# Single-residue edits in a nanobody designed against a lipoprotein

The target was a lipoprotein with the sequence: MTHSTFSWKALLVTAALTLPTLAFAAEPAMTQNGLLVDHSGKTLYTFDKDADGKSVCKDQCATNWPPLKAESTDKSMGDWTVITRDDQTSQWAYKGKPVYTYKDDHKAGDKSGDGKGGAWHVIKP

The starting nanobody (numbered sequentially, not by an antibody scheme) was: DVQLVESGGGLVQAGGSLRLSCAASGFTFSSSNLYWGRQAPGKGREWVSGIFGESGFPAYASSVKGRFTISRDNAKNTLYLQMNNLKPEDTALYYCAKPVRGDGGRAGPGAEFYWGQGTQVTVSS

Modelled complex:
């Protein structure tokens, strides 16, 4: 017969601090000098050919102008919504316009994509 | 070992000011992307401000723009957040953060950031 009176220590123990599940509730962008940037400081752009909340920028266009990636579980937040691209990946949109970075912007503060093709524009929030 | 230690929180009346500090060690401070985040009771963590790269370009969340100023002192390895015109909705635990990898990219649940333990800011009406 086991003598079970003595494991008081074992039973107490381990209210491990279960951290609450921390959902990010953050907008996908910040503002620098009046322009939207991502959380790496990369300048964000819209494309004039996009319409009705849909991105037409795919293939080489999306290679040159990477979409601002969202997760399918990301929730709308203020002026920010999530759209589904034709390849079933998710992208952020700002005030209904799909949002991108530019591959040749190499450091925070670069905005070399502004005015490209007459159709790419930085975003003033 | 990366260490981030926040200080300067407290109780302040609405309209007041506080300056937060984050003492940092264990990495190259002057070239890192550095951030302030906050978490209000019962809410998800959100980004407040970031300072990017060696040039120190600052960026701000829409909710704090014009009221908060991020800065750093590279000689002291210290990141600052000057908070002016505080509102009750600014009440939160404030954290500084540094990316585990150097680019700071978009973080999801289980984020790739080192976080400090935080400093409490409470704004009374």
């Amino acid at each position: 017969m086991t003598h079970s009176t003595f494991s008081w220590k074992a039973l107490l123990v381990t209210a491990a601090l279960t951290l609450p599940t921390l959902a990010f509730a953050a907008e996908p962008a910040m503002t620098q000098n009046g322009l939207l940037v991502d959380h790496s400081g990369k300048t964000l752009y819209t494309f004039d050919k996009d319409a009705d909340g849909k991105s037409v920028c795919k293939d080489q266009c999306a290679t040159n102008w990477p979409p601002l990636k969202a997760e399918s579980t990301d929730k709308s937040m203020g002026d920010w919504t999530v759209i589904t691209r034709d390849d079933q990946t998710s992208q952020w949109a700002y005030k209904g316009k799909p949002v991108y970075t530019y591959k040749d912007d190499h450091k925070a503060g670069d905005k070399s994509g502004d005015g490209k093709g007459g159709a790419w524009h930085v975003i003033k929030p | 070992d990366v260490q981030l230690v926040e200080s300067g929180g407290g109780l302040v009346q609405a309209g007041g000011s506080l300056r937060l500090s984050c003492a940092a060690s264990g990495f190259t401070f002057s070239s890192s992307n550095l951030y302030w985040g906050r978490q209000a009771p019962g809410k998800g963590r959100e980004w407040v401000s970031g300072i990017f790269g060696e040039s120190g370009f600052p960026a701000y969340a829409s909710s704090v723009k014009g009221r908060f100023t991020i800065s750093r002192d590279n000689a002291k390895n210290t990141l600052y957040l000057q908070m002016n015109n505080l509102k009750p909705e600014d009440t939160a635990l404030y954290y500084c953060a540094k990316p585990v990898r150097g680019d700071g990219g978009r973080a999801g649940p289980g984020a790739e950031f080192y976080w400090g333990q935080g400093t409490q800011v409470t704004v009374s009406s």

All structures were computed rather than measured, so every effect on binding is a prediction.

## Phe52Leu

In the starting design, which served as the baseline, CDR2 residue Phe52 lay against target His39, Ser40, Gly41 and Ala108. Replacing it with leucine sharply decreased predicted affinity, and the edit was dropped. The mutant could not be placed reliably on the target. Leucine is hydrophobic but lacks a broad, flat ring, which may have been needed to span these loop residues.

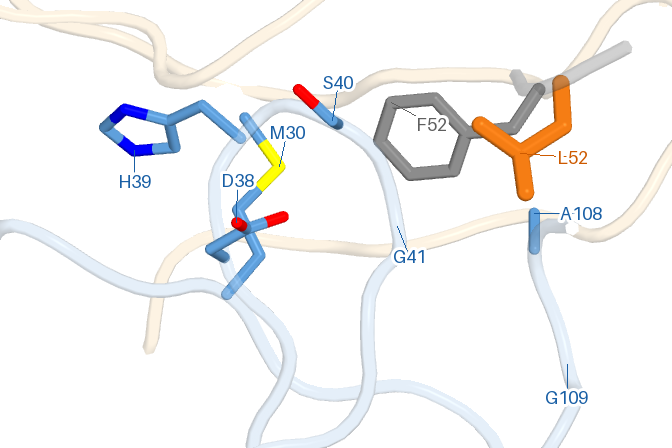
Phe52Leu laid onto the baseline pose near target His39, Ser40, Gly41 and Ala108, with the old side chain gray, the new one orange and target residues blue. These views use one predicted model apiece and draw its polar contacts as dashes; only those that persist from model to model count as bonds in the text.

## Asn33Tyr

Asn33 in CDR1, which only grazed target Ser40, was changed to tyrosine. Predicted affinity increased greatly, and this mutant became the baseline. Tyr33 packed against target Ser40, suggesting that the larger ring filled space that asparagine had left open. The pose also shifted, separating binder Trp47 from target Met30 and binder Phe52 from target His39, so the gain may not have come from the new contact alone.

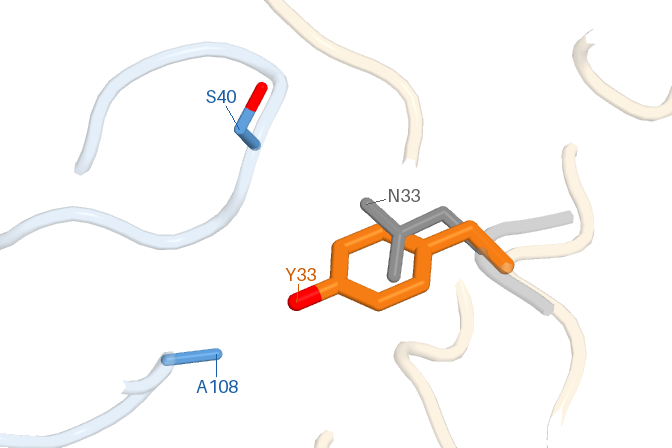
Asn33Tyr with target Ser40 and Ala108.

## Gly104Ser

Serine was substituted for Gly104, a CDR3 residue in marginal contact with target Ser40. The edit left predicted affinity essentially unchanged and was not kept. Ser104 made no persistent contact with the target, so its hydroxyl apparently found no useful partner.

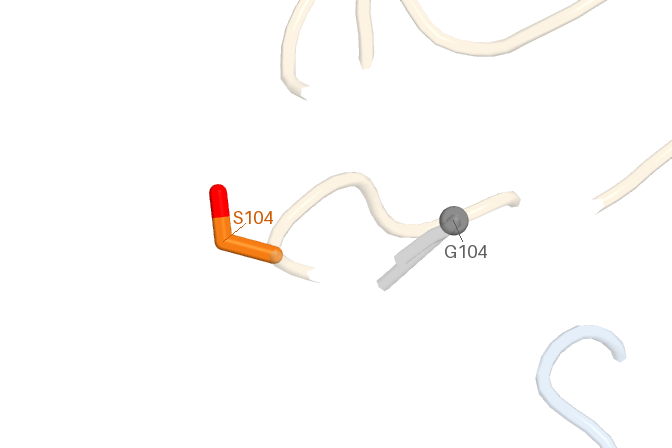
Gly104Ser, with the baseline binder laid onto the mutant pose and no target residue near enough to draw.

## Ala107Ser

Ala107, also in CDR3, rested against target His39 before it was changed to serine. Predicted affinity stayed about the same, and alanine was retained. The pose shifted and Ser107 had no stable contact with the target, which suggested that the alanine contact contributed little or was compensated for in the new pose.

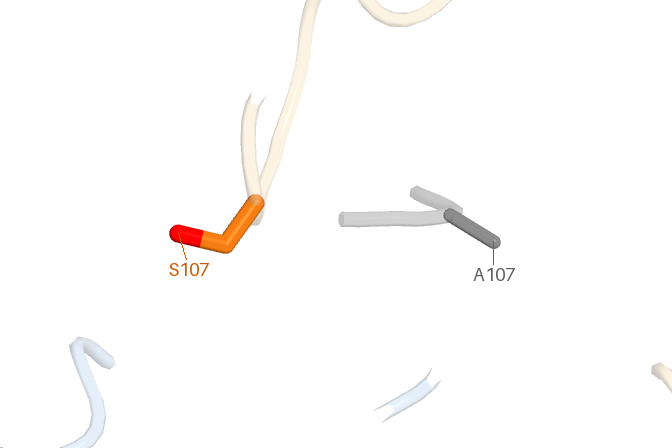
Ala107Ser, with the baseline binder superposed on the mutant pose and no target residue within drawing range.

## Tyr33Leu

Binder Tyr33, which packed against target Ser40, was replaced with leucine. This edit was expected to reduce affinity substantially and was discarded. Leu33 held no steady contact, and binder Phe52 lost target Ala108, although binder Trp47 regained target Met30. The shorter, branched side chain probably could not reach the loop as the tyrosine ring did.

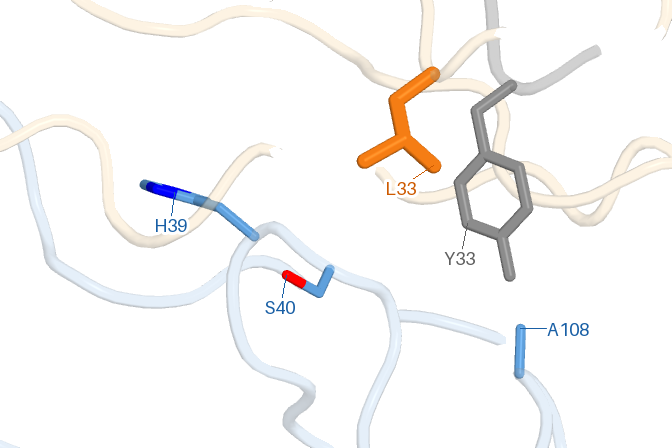
Tyr33Leu with target His39, Ser40 and Ala108.

## Pro58Leu

Pro58 in CDR2 lightly brushed target Thr31 and Gln32 and was changed to leucine. Predicted affinity decreased, so proline stayed. Leu58 touched the same residues just as lightly, and the contacts therefore did not explain the loss. One possibility is that the rigid proline helped hold the neighboring binder backbone in line with the target strand.

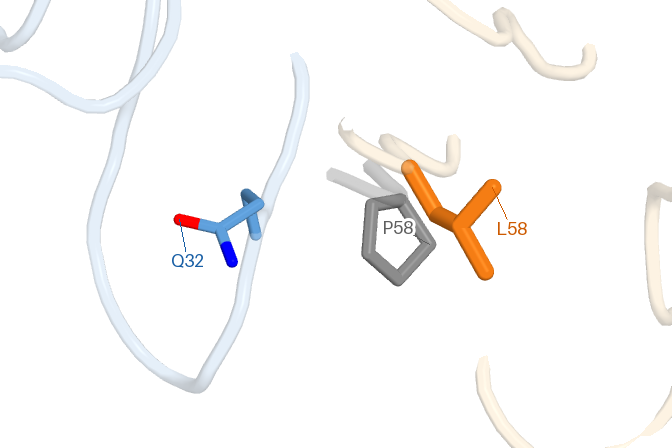
Pro58Leu beside target Gln32.

## Phe57Asn

Asparagine replaced Phe57, a CDR2 residue whose ring contacted target Gln32, Ala108 and Gly109. The edit was expected to enhance affinity and joined Asn33Tyr in the baseline. Asn57 gave up target Ala108 and Gly109, but still packed against target Gln32 and added a backbone hydrogen bond with it. A directional polar interaction at this strand appeared to be worth more than the wider nonpolar contact.

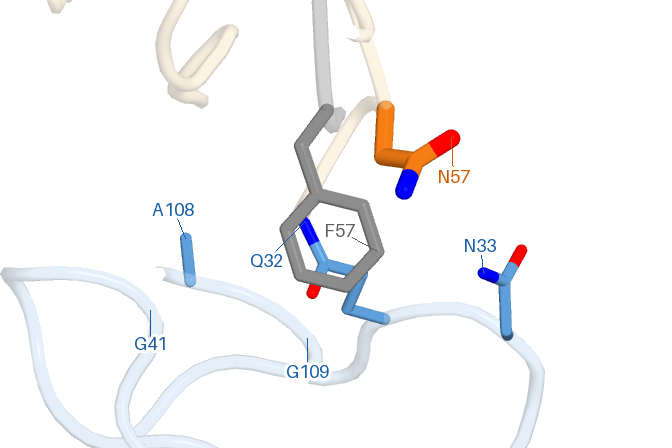
Phe57Asn with target Gln32, Asn33, Ala108 and Gly109.

## Ala59Asn

Ala59 in CDR2, whose methyl group sat against target Met30, was changed to asparagine. A large decrease in predicted affinity followed, and the edit was rejected. No dependable pose was obtained. A larger, polar amide was probably hard to accommodate against methionine, and it may have disturbed the adjacent backbone hydrogen bond between binder Tyr60 and target Thr31.

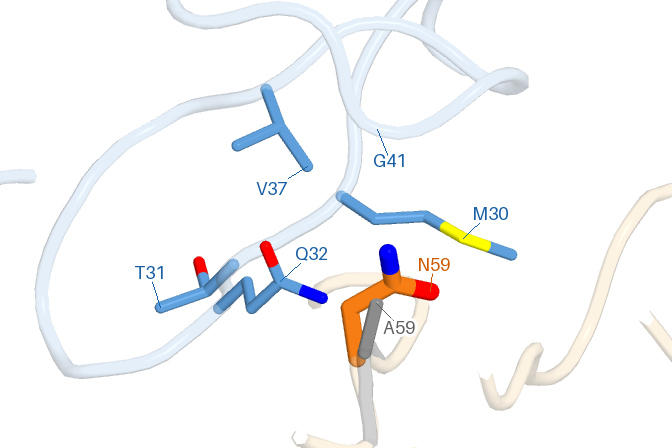
Ala59Asn laid onto the baseline pose near target Met30, Thr31, Gln32 and Val37.

## Gly50Ala

Gly50 in CDR2 scarcely reached target Met30 and was replaced with alanine. Predicted affinity increased, and the edit was carried forward alongside Asn33Tyr and Phe57Asn. Ala50 packed against target Met30, while binder Phe52 gained a contact with target Gln32. The added methyl group likely filled a small hydrophobic gap, and it may also have steadied the backbone, since alanine is less flexible than glycine.

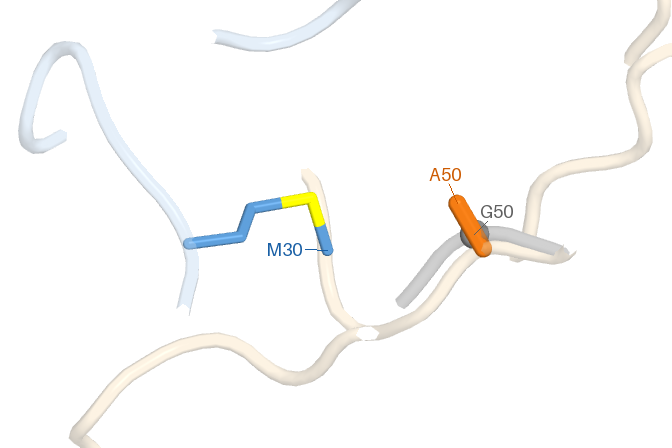
Gly50Ala beside target Met30.

## Phe113Tyr

Phe113 in CDR3, which had no sustained contact with the target, was changed to tyrosine. There was no appreciable change in predicted affinity, and the baseline stood. Tyr113 likewise stayed off the target, consistent with a hydroxyl added outside the interface.

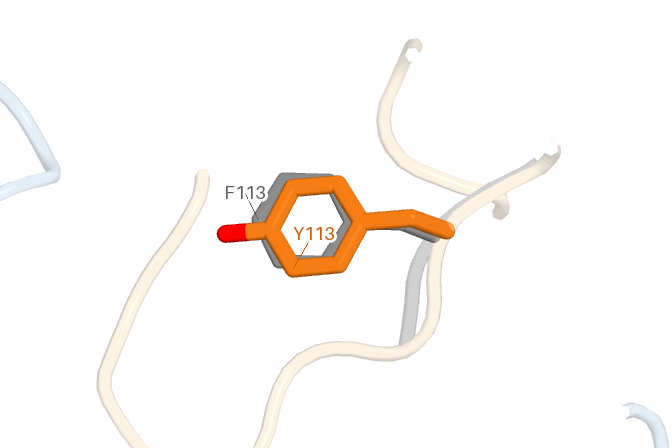
Phe113Tyr, with no target residue close enough to be shown.

## Phe52His

In this baseline, binder Phe52 contacted target Gln32, Val37, His39, Ser40, Gly41 and Ala108. Its replacement with histidine was expected to reduce affinity severely, and phenylalanine was kept. The placement of the mutant was too uncertain to assign contacts. Histidine is aromatic but smaller and more polar, so the site seemed to require the size and hydrophobicity of phenylalanine as well as its flatness.

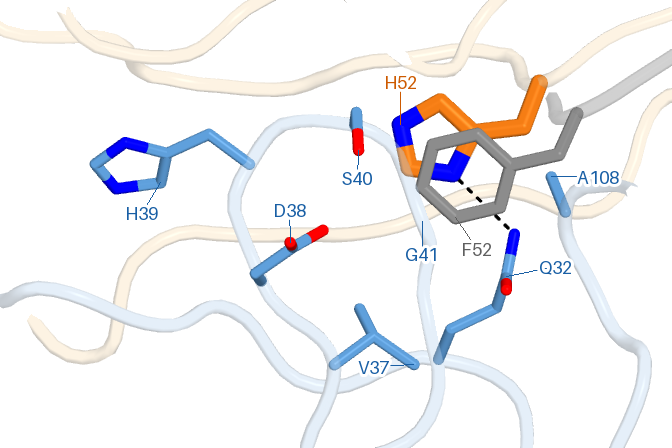
Phe52His with target Gln32, Val37, His39, Ser40, Gly41 and Ala108.

## Tyr35Leu

Tyr35 in CDR1 formed a hydrogen bond to the backbone of target His39 and was changed to leucine. Predicted affinity decreased steeply, and the edit was not adopted. Leu35 made only glancing contact with target His39, and binder Phe52 lost target Gln32. Leucine has neither the reach nor the hydroxyl of tyrosine, so the missing hydrogen bond was a likely cause.

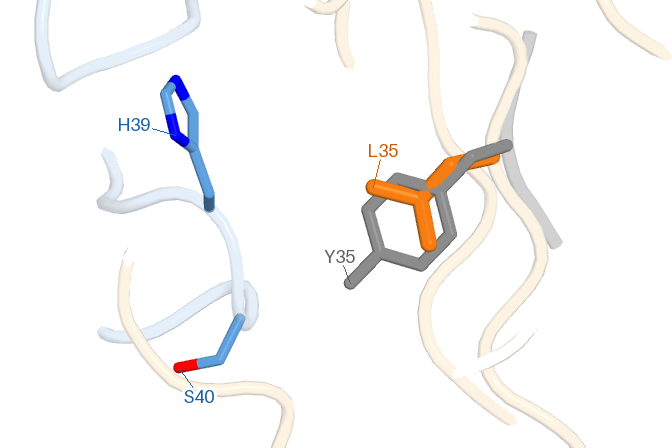
Tyr35Leu with target His39 and Ser40.

## Phe52Met

Methionine was substituted for binder Phe52, whose ring lay among target Gln32, Val37, His39, Ser40, Gly41 and Ala108. The result was a large decrease in predicted affinity, leaving the baseline as it was. Met52 retained only target Ser40 and Gly41. Binder Tyr33 exchanged target Ser40 for Ala108, and binder Arg45 picked up target Leu22. Taken with the leucine and histidine mutants, this suggested that the site needed a rigid, nonpolar ring, which a flexible chain could not imitate.

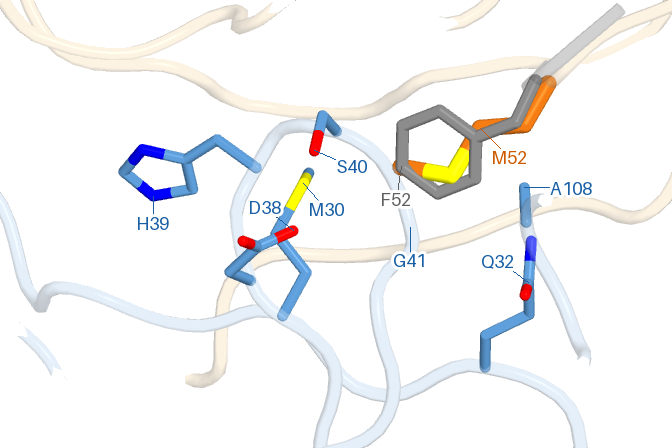
Phe52Met with target Gln32, His39, Ser40, Gly41 and Ala108.

## Tyr33Leu with Ala50 and Asn57 present

Binder Tyr33, still resting against target Ser40, was changed to leucine in the baseline that now included Ala50 and Asn57. Predicted affinity again decreased greatly, and tyrosine was retained. This time the mutant had no reliable pose. The CDR2 edits had apparently not made the ring at position 33 dispensable.

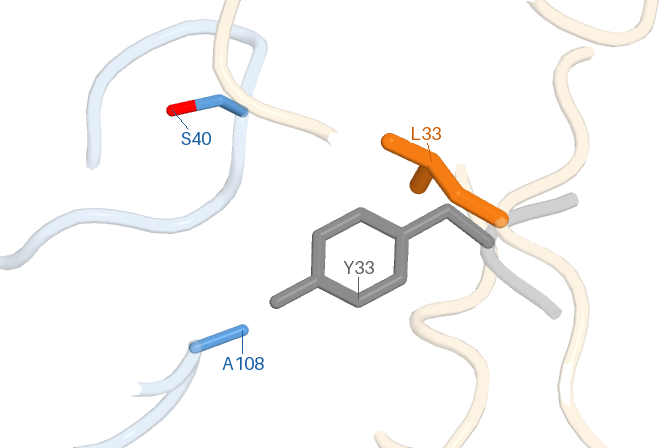
Tyr33Leu with target Ser40 and Ala108.

## Tyr33His

Histidine replaced binder Tyr33 at its contact with target Ser40. The edit was expected to reduce affinity, though less than leucine had, and it was set aside. His33 only skimmed target Ser40, and binder Asn57 lost its backbone hydrogen bond with target Gln32. A smaller ring may have stood in for tyrosine in part, but histidine, leucine and asparagine all seemed too short to pack fully against the loop.

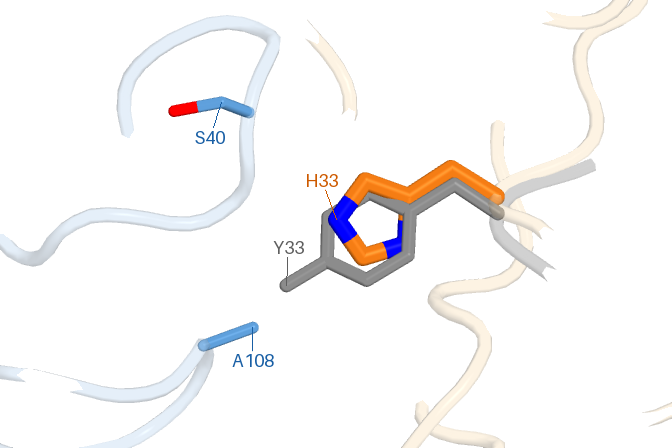
Tyr33His with target Ser40 and Ala108.

## Asn33Tyr, Gly50Ala and Phe57Asn combined

The best design overall carried Asn33Tyr, Gly50Ala and Phe57Asn. Its predicted affinity was far higher than that of the starting nanobody, and its interface was modeled with confidence.

Its sequence was: DVQLVESGGGLVQAGGSLRLSCAASGFTFSSSYLYWGRQAPGKGREWVSAIFGESGNPAYASSVKGRFTISRDNAKNTLYLQMNNLKPEDTALYYCAKPVRGDGGRAGPGAEFYWGQGTQVTVSS

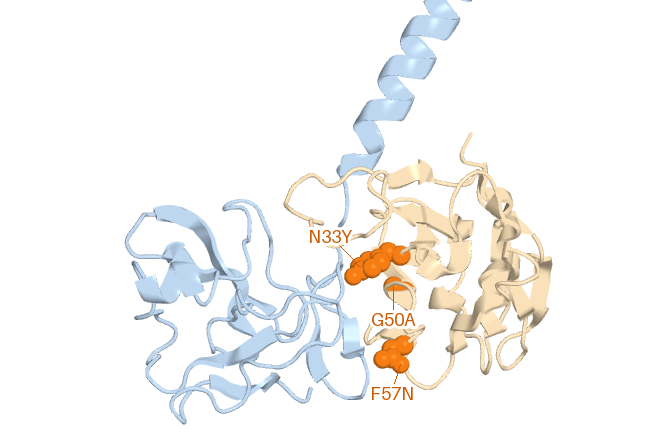
The whole complex, with the target pale blue, the binder pale orange and the side chains changed by Asn33Tyr, Gly50Ala and Phe57Asn as orange spheres.

Around the target loop from His39 to Gly41, the predictions favored large aromatic side chains on the binder. Phenylalanine at position 52 spanned the loop and its surroundings, tyrosine at 33 packed against target Ser40, and tyrosine at 35 formed a hydrogen bond to the backbone of target His39. Along the target strand from Met30 to Gln32, they favored smaller binder residues: alanine at 50 and 59 against the methionine, asparagine at 57 beside the glutamine, and proline at 58.

The binder framework extended the modeled interface, although no edit tested its contribution. Arg45 and Tyr60 made backbone hydrogen bonds with target Ala25 and Thr31, respectively, and binder Ser62 formed a hydrogen bond with target Glu27. Binder Trp47 and Trp115 packed against target Phe24, with Trp47 also reaching target Met30 and His39.

The edits at CDR3 positions 104, 107 and 113 offered no predicted benefit. The predictions favored avoiding aliphatic or smaller polar replacements for the rings at binder positions 33 and 52, leucine at 35 or 58, and a larger polar side chain at 59.